Interviewer: The target is UPF0235 protein E3J82_03340, from a Thorarchaeota archaeon: MCPTYMSKMVVEDTADGVLLRVVVKPKSRTRTFIAEIGVESVNLNLRAPAREGKANAELLKRVAKLLKLSTADVVLVSGSKSRDKTLLIRGVMADRVLGALQAVKNNK

The starting antibody Fv, numbered sequentially along each chain, is: VH: EVQLVESGGGLVQPGGSLRLSCAASGFTGDAYFTHWVRQSPGKGLEWVARILPGAGLTRYADSVKGRFTISADTSKNTAYLQMNSLRAEDTAIYYCSRGPVTLPGNMEYWGQGTLVTVSS VL: DIQMTQSPILLSASVGDRVTITCRASQDIGSKLAWYQQRTNGSPRLLIYSASNLLSGVPSRFSGSRSGTDFTLTISSLQPEDIADYYCQQSRSFPFTFGAGTKVEIK

Modelled complex:
């Protein structure tokens, strides 16, 4: 266990915006972006390889597009070299983020 | 072993400037918010500013906005507080602190502090 | 700004006593409350985060609790090394704000 207790919620409102926990699969052949919305993280499929920040850039761009935000409002705050990543999303609330993820997964 | 070491404090006249440094060592993993927090007998502990090195994400207390600038040099693992237009009420011990980005506002690591005295 | 009101300002107790310090937030902050210890000539040290979670390496005699906007730090059996100032801090909204502190001493 890490020295500091970590939240296990998939989305969380904070003073800075919404923290979103994701697990990414780079070089995925599937067209489905959202593989699973779990209790602790969202599993996402990315096409880009996990090198030179390409998967990270795709992640930020696709999340921003999904939420209809600027890419500047989606910041990778943890996990730059890990499949387990945390994003900070500004300008929205947790309920809006979770609702948007569910709508895209359900094709609404 | 994790360390934060502040430097750059000193005696300065009102209207003057100082630059504080916070050198970090021993940190592993990706991301910590870095804060400046000051402590004085009159105001106790007061949060001043915060940055996420590499990403920016700066925030300031209203009392210092426009006068203080927080910055970071990730290649040196060092954060800075540029303090301009200093006033007597800025007199305090200035601490840098760090906390994980997943618990914003938690200040798990603290330096020893550096004293800033603003006096005629 | 969210005001954090601590009480008591000064707490005198004997070694072995159960000690409680309270902190009230001026508005709802959820569980976004931390407790810090500061010994004479020392820097603040994080003890409790998210109202009730003990940081690794902090003695188990320390605990925290929440009831609405009221938060409590408890030392189950005061030790001489616990002589210090104690501060609460909210992280729900900017600016982050601290309580005025509670001085704990041995009588």
């Amino acid at each position: 266990m890490c020295p500091t207790y970590m939240s296990k919620m998939v989305v969380e409102d904070t003073a800075d915006g919404v923290l979103l926990r994701v697990v990414v699969k780079p070089k995925s052949r599937t067209r489905t972006f959202i593989a699973e919305i779990g209790v602790e993280s969202v599993n996402l499929n990315l096409r880009a390889p996990a090198r030179e920040g390409k998967a990270n850039a795709e992640l930020l761009k696709r999340v921003a597009k999904l939420l209809k935000l600027s890419t500047a409002d989606v910041v990778l705050v943890s996990g730059s070299k890990s499949r387990d990543k945390t994003l900070l999303i500004r300008g929205v609330m947790a309920d809006r983020v979770l609702g948007a993820l569910q709508a895209v997964k359900n094709n609404k | 072993e994790v360390q934060l070491v502040e430097s750059g404090g000193g005696l300065v006249q009102p209207g003057g400037s100082l630059r504080l440094s916070c050198a970090a060592s021993g940190f592993t993993g990706d991301a910590y918010f870095t804060h400046w927090v000051r402590q004085s007998p009159g105001k106790g502990l007061e949060w001043v500013a915060r940055i996420l090195p590499g990403a920016g994400l700066t925030r300031y207390a209203d009392s210092v906005k426009g006068r203080f600038t927080i910055s970071a040099d990730t290649s040196k693992n060092t954060a800075y507080l540029q303090m301009n237009s200093l006033r007597a009420e800025d007199t305090a011990i200035y601490y840098c602190s760090r906390g994980p980005v997943t618990l914003p506002g938690n200040m798990e690591y603290w330096g020893q502090g550096t004293l800033v005295t603003v006096s005629s | 700004d969210i005001q954090m009101t601590q009480s008591p300002i000064l707490l005198s107790a004997s070694v072995g006593d159960r000690v409680t310090i309270t902190c009230r937030a001026s508005q709802d902050i959820g569980s976004k409350l931390a407790w810090y210890q500061q010994r004479t000539n020392g820097s603040p040290r994080l003890l409790i985060y998210s109202a009730s979670n003990l940081l690794s390496g902090v003695p188990s005699r320390f605990s925290g609790s929440r009831s609405g906007t009221d938060f409590t730090l408890t030392i189950s059996s005061l030790q001489p090394e616990d002589i210090a100032d104690y501060y609460c801090q909210q992280s729900r909204s900017f600016p982050f704000t601290f309580g005025a502190g509670t001085k704990v001493e041995i009588k």

Designer: Every structure and outcome here is computed, so the verdicts reflect predictions rather than measured affinities.

Interviewer: What does heavy T102L with light F94W do in the first trial?

Designer: The pair is predicted to bind more weakly. Heavy Thr102 only grazes the target, whereas leucine packs against target Ser78 and Thr86. Light Trp94 keeps phenylalanine's packing on target Ala15 and Asp16 and adds hydrogen bonds to both. Heavy Leu52 loses target Val77, but other contacts form nearby, so the cause is unclear.

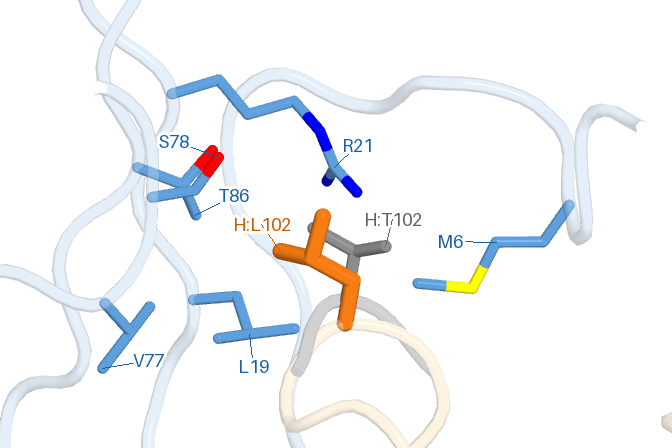
Heavy T102L near target Leu19, Arg21, Ser78 and Thr86, with the old side chain gray, the new one orange and target residues blue. These views use one predicted model apiece and draw its polar contacts as dashes; the text counts only contacts that most of the models share.

Interviewer: And heavy L57I with light F94W?

Designer: Predicted affinity falls sharply. Heavy Leu57, in CDR-H2, lightly touches target Val75, Val77, Leu88 and Arg90. The variant cannot be placed reliably, so its contacts offer no explanation.

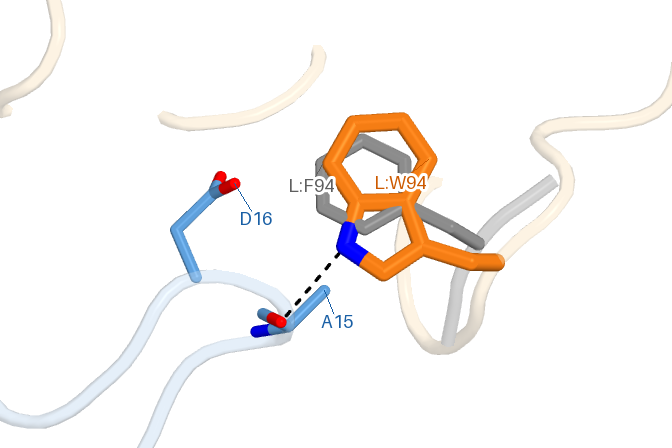
Light F94W beside target Ala15 and Asp16.

Interviewer: What about light S91T/F94W?

Designer: That is predicted to destabilize the complex. Both replacements enlarge CDR-L3 side chains near target Ala15, which light Ser91 just brushes. Crowding is conceivable, but the pose is too uncertain to tell.

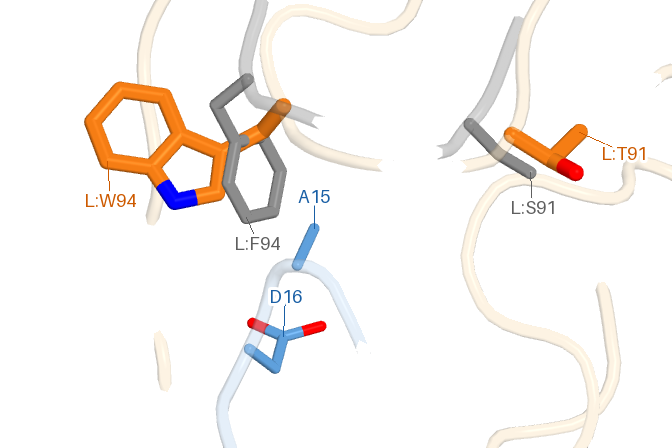
Light S91T/F94W laid onto the earlier pose, near target Ala15 and Asp16.

Interviewer: How does heavy R50L/L57P fare?

Designer: It is predicted to bind much more weakly. Heavy Arg50 forms a salt bridge with target Asp16, which leucine cannot make, and proline constrains the backbone at heavy position 57. Either could matter, and no dependable pose emerges.

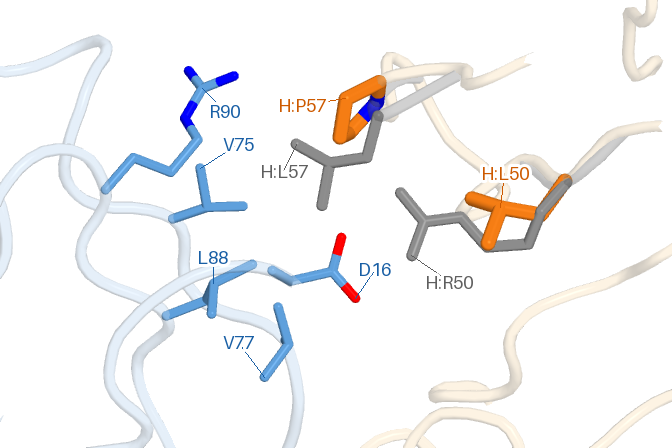
Heavy R50L/L57P laid onto the earlier pose, near target Asp16, Val75, Val77, Leu88 and Arg90.

Interviewer: What happens with heavy A31S/F33S in CDR-H1?

Designer: Predicted affinity rises, and this becomes the running best. Heavy Ala31 only skims target Val77, while serine's hydroxyl hydrogen-bonds to target Ser78. Heavy Phe33 has a faint contact with target Asp16, and its serine has no lasting partner. The new bond may help, as may removing a ring beside a charge, but this trial cannot separate them.

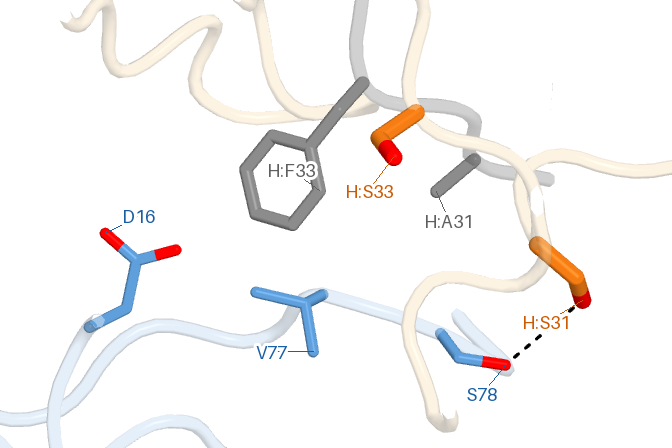
Heavy A31S/F33S near target Asp16, Val77 and Ser78.

Interviewer: With those serines in place, what does light S93A/F94W do?

Designer: It is predicted to destabilize the complex greatly. Light position 93 grazes target Ala15 as either serine or alanine, and light Trp94 adds hydrogen bonds to target Asp16 and the Ala15 backbone. These contacts do not account for the drop.

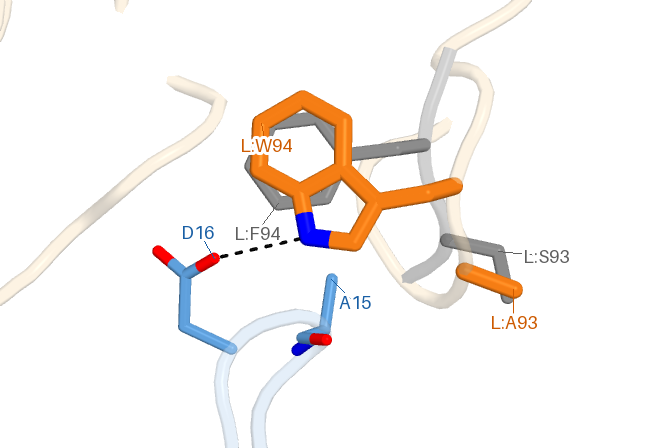
Light S93A/F94W beside target Ala15 and Asp16.

Interviewer: And heavy L57I alone?

Designer: Predicted affinity is essentially unchanged, so the running best keeps leucine. Isoleucine turns a glancing contact with target Val75 into packing, but these similarly sized hydrophobic residues seem to serve equally well here.

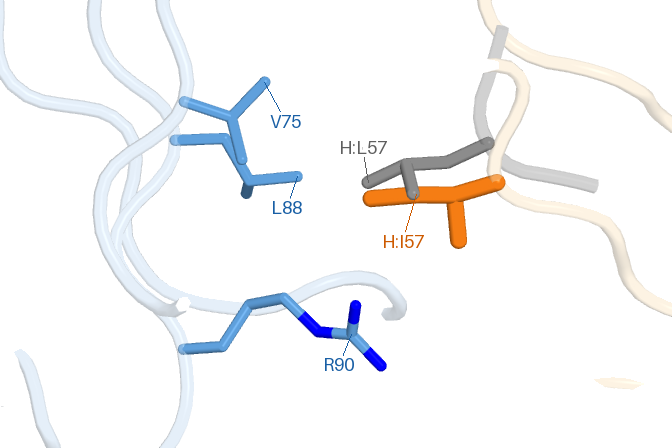
Heavy L57I near target Val75, Leu88 and Arg90.

Interviewer: What comes of heavy E108D with light F94W?

Designer: Weaker binding is predicted. Heavy Glu108, in CDR-H3, has no stable partner, while the shorter aspartate packs against target Pro3 and hydrogen-bonds to target Tyr5. Light Trp94 again bonds to target Asp16. Meanwhile heavy Pro104 loses target Leu19, which heavy Thr102 picks up. The new contacts near the target's N-terminus bring no net benefit.

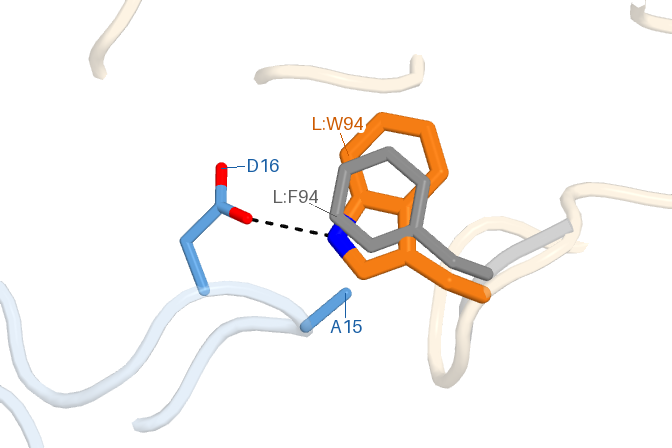
Light F94W next to target Ala15 and Asp16.

Interviewer: What does light F94W do by itself?

Designer: Predicted affinity falls. Both rings pack against target Ala15 and Asp16, and tryptophan adds a hydrogen bond to Asp16. Perhaps the larger ring fits this loop less well, or the bond does not repay the cost of displacing water. This replacement may therefore contribute to the losses in the pairs containing it.

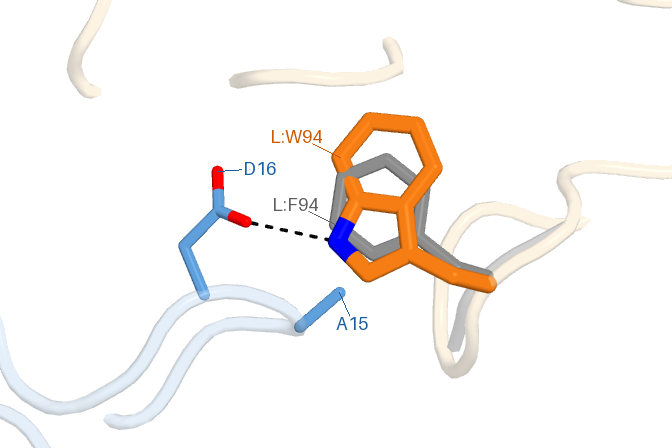
Light F94W with target Ala15 and Asp16.

Interviewer: How about heavy N106S with light L55F?

Designer: The predicted stability of the complex stays about level, and neither is carried forward. These positions, in CDR-H3 and CDR-L2, make no persistent target contact before or after, which probably explains the indifference.

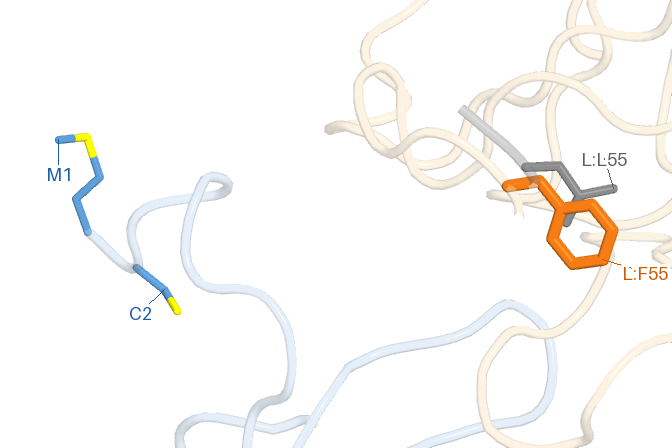
Light L55F with target Met1 and Cys2.

Interviewer: And light Y49L, in the framework?

Designer: It is predicted to bind about as tightly, so tyrosine stays. Light Tyr49 hydrogen-bonds to the backbone of target Met6. Leucine cannot, but it packs against target Tyr5, as light Asn53 now does. The exchange appears roughly even.

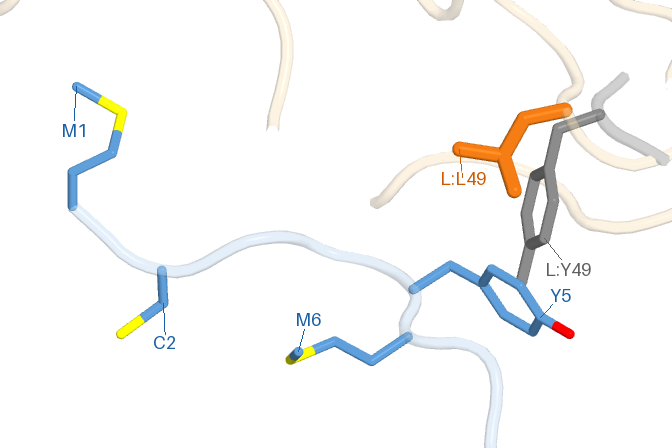
Light Y49L near target Met1, Cys2, Tyr5 and Met6.

Interviewer: What is the effect of heavy G54I?

Designer: It is predicted to stabilize the complex and becomes the running best. Heavy Gly54, in CDR-H2, has no side chain and no regular target contact. Isoleucine lies against target Leu76, Val77 and Ser78, plausibly covering unused strand surface. Heavy Asp30 also gains packing on target Ser78 and a hydrogen bond to the backbone of target Ser80, so the benefit may extend to the neighboring loop.

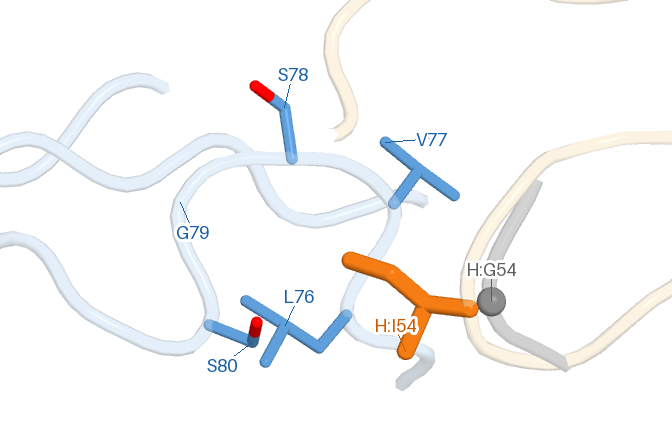
Heavy G54I beside target Leu76, Val77, Ser78, Gly79 and Ser80.

Interviewer: How does light S93A/F94W behave on that background?

Designer: The variant is predicted to bind more weakly. Light Ala93 still just brushes target Ala15, and light Trp94 bonds to target Asp16. Farther away, heavy Asp30 loses its recent gains and heavy Ile54 leaves target Leu76, although heavy Thr102 gains target Thr86. The larger ring may disturb how the whole antibody sits.

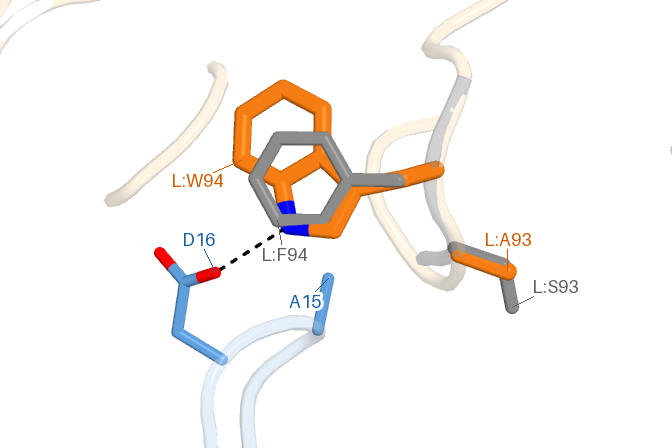
Light S93A/F94W near target Ala15 and Asp16.

Interviewer: What about heavy L57I/T102L?

Designer: Predicted affinity falls. In the running best, heavy Leu57 packs against target Val75, which isoleucine only grazes. Heavy Leu102 keeps threonine's contact with target Arg21 and adds target Thr86, but heavy Ile54 loses target Leu76. Looser packing along that strand may be the cost.

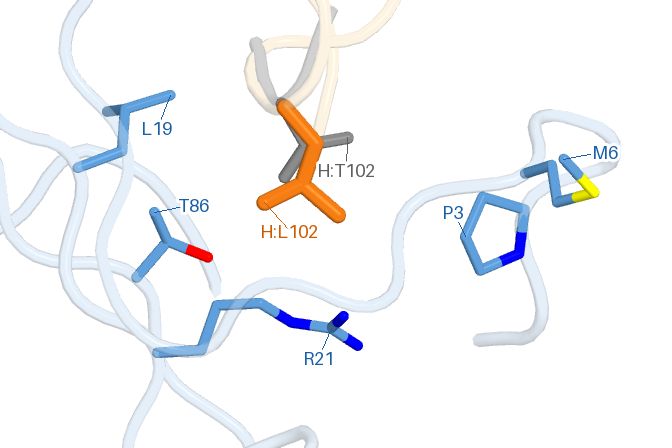
Heavy T102L near target Pro3, Met6, Leu19, Arg21 and Thr86.

Interviewer: And heavy T102L on its own?

Designer: It is predicted to destabilize the complex. Leucine again packs against target Arg21 and Thr86. Heavy Ala55 takes over target Val75 from heavy Leu57, and light Tyr49 and Asn53 engage target Met6. The contacts give no clear cause, though small, polar threonine may suit these polar neighbors better.

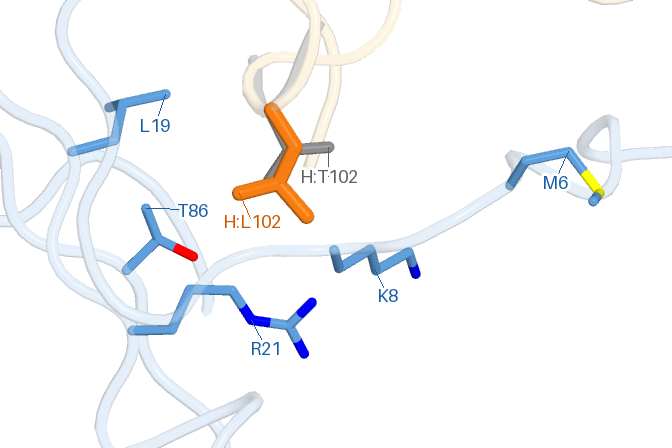
Heavy T102L near target Met6, Lys8, Leu19, Arg21 and Thr86.

Interviewer: What happens with heavy D30S/P53A?

Designer: Binding is predicted to weaken. Heavy Asp30 packs against target Ser78 and hydrogen-bonds to the backbone of target Gly79 and Ser80, as well as the Ser80 side chain. Serine keeps none of this. Heavy Pro53 lightly touches target Leu76 and Val77, and alanine makes no lasting contact. The pose shifts, with heavy Ser31 losing its bond and heavy Ile54 leaving target Leu76 and Ser78, while contacts form with target Val75, Thr86 and Arg90. Losing either aspartate's bonds or proline's rigidity could be responsible.

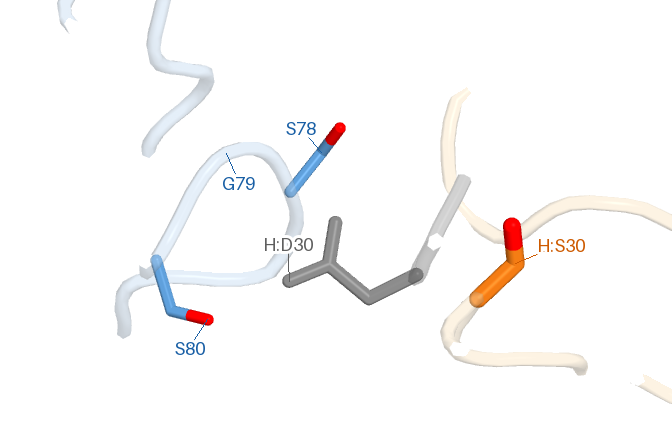
Heavy D30S beside target Ser78, Gly79 and Ser80.

Interviewer: Which design is best overall?

Designer: The one carrying heavy A31S/F33S/G54I, with the light chain unchanged. It is predicted to bind much more tightly than the start, though its modelled interface is only moderately certain.

Its sequence is: VH: EVQLVESGGGLVQPGGSLRLSCAASGFTGDSYSTHWVRQSPGKGLEWVARILPIAGLTRYADSVKGRFTISADTSKNTAYLQMNSLRAEDTAIYYCSRGPVTLPGNMEYWGQGTLVTVSS VL: DIQMTQSPILLSASVGDRVTITCRASQDIGSKLAWYQQRTNGSPRLLIYSASNLLSGVPSRFSGSRSGTDFTLTISSLQPEDIADYYCQQSRSFPFTFGAGTKVEIK

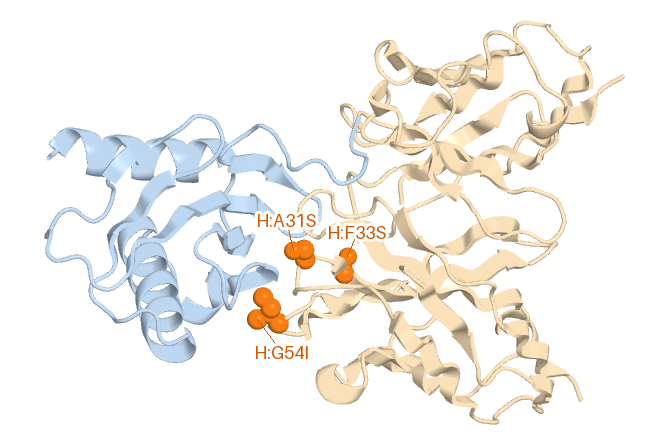
The whole final complex, with the target pale blue, the binder pale orange and side chains that differ from the start as orange spheres.

Interviewer: What does this target want from a binder?

Designer: The predictions favor hydrophobic packing along the target's Val75 to Ser78 strand, from heavy Ile54 and Leu57, with hydrogen-bonding partners for target Ser78 to Ser80, here heavy Asp30 and Ser31. Serine at heavy position 33 accompanies that arrangement, though its own contribution is unknown.

Target acids pair with positive side chains: Asp16 with heavy Arg50 and Arg59, and Glu12 with light Lys32. Light Phe94 covers target Ala15 and Asp16, heavy Pro104 covers target Thr14 and Leu19, and heavy Thr102 rests against target Arg21.

The predictions disfavor tryptophan at light position 94 and leucine at heavy position 102, even though both add contacts. They also argue against heavy R50L/L57P and D30S/P53A as pairs, each of which removes a charged partner for the target and changes a backbone constraint.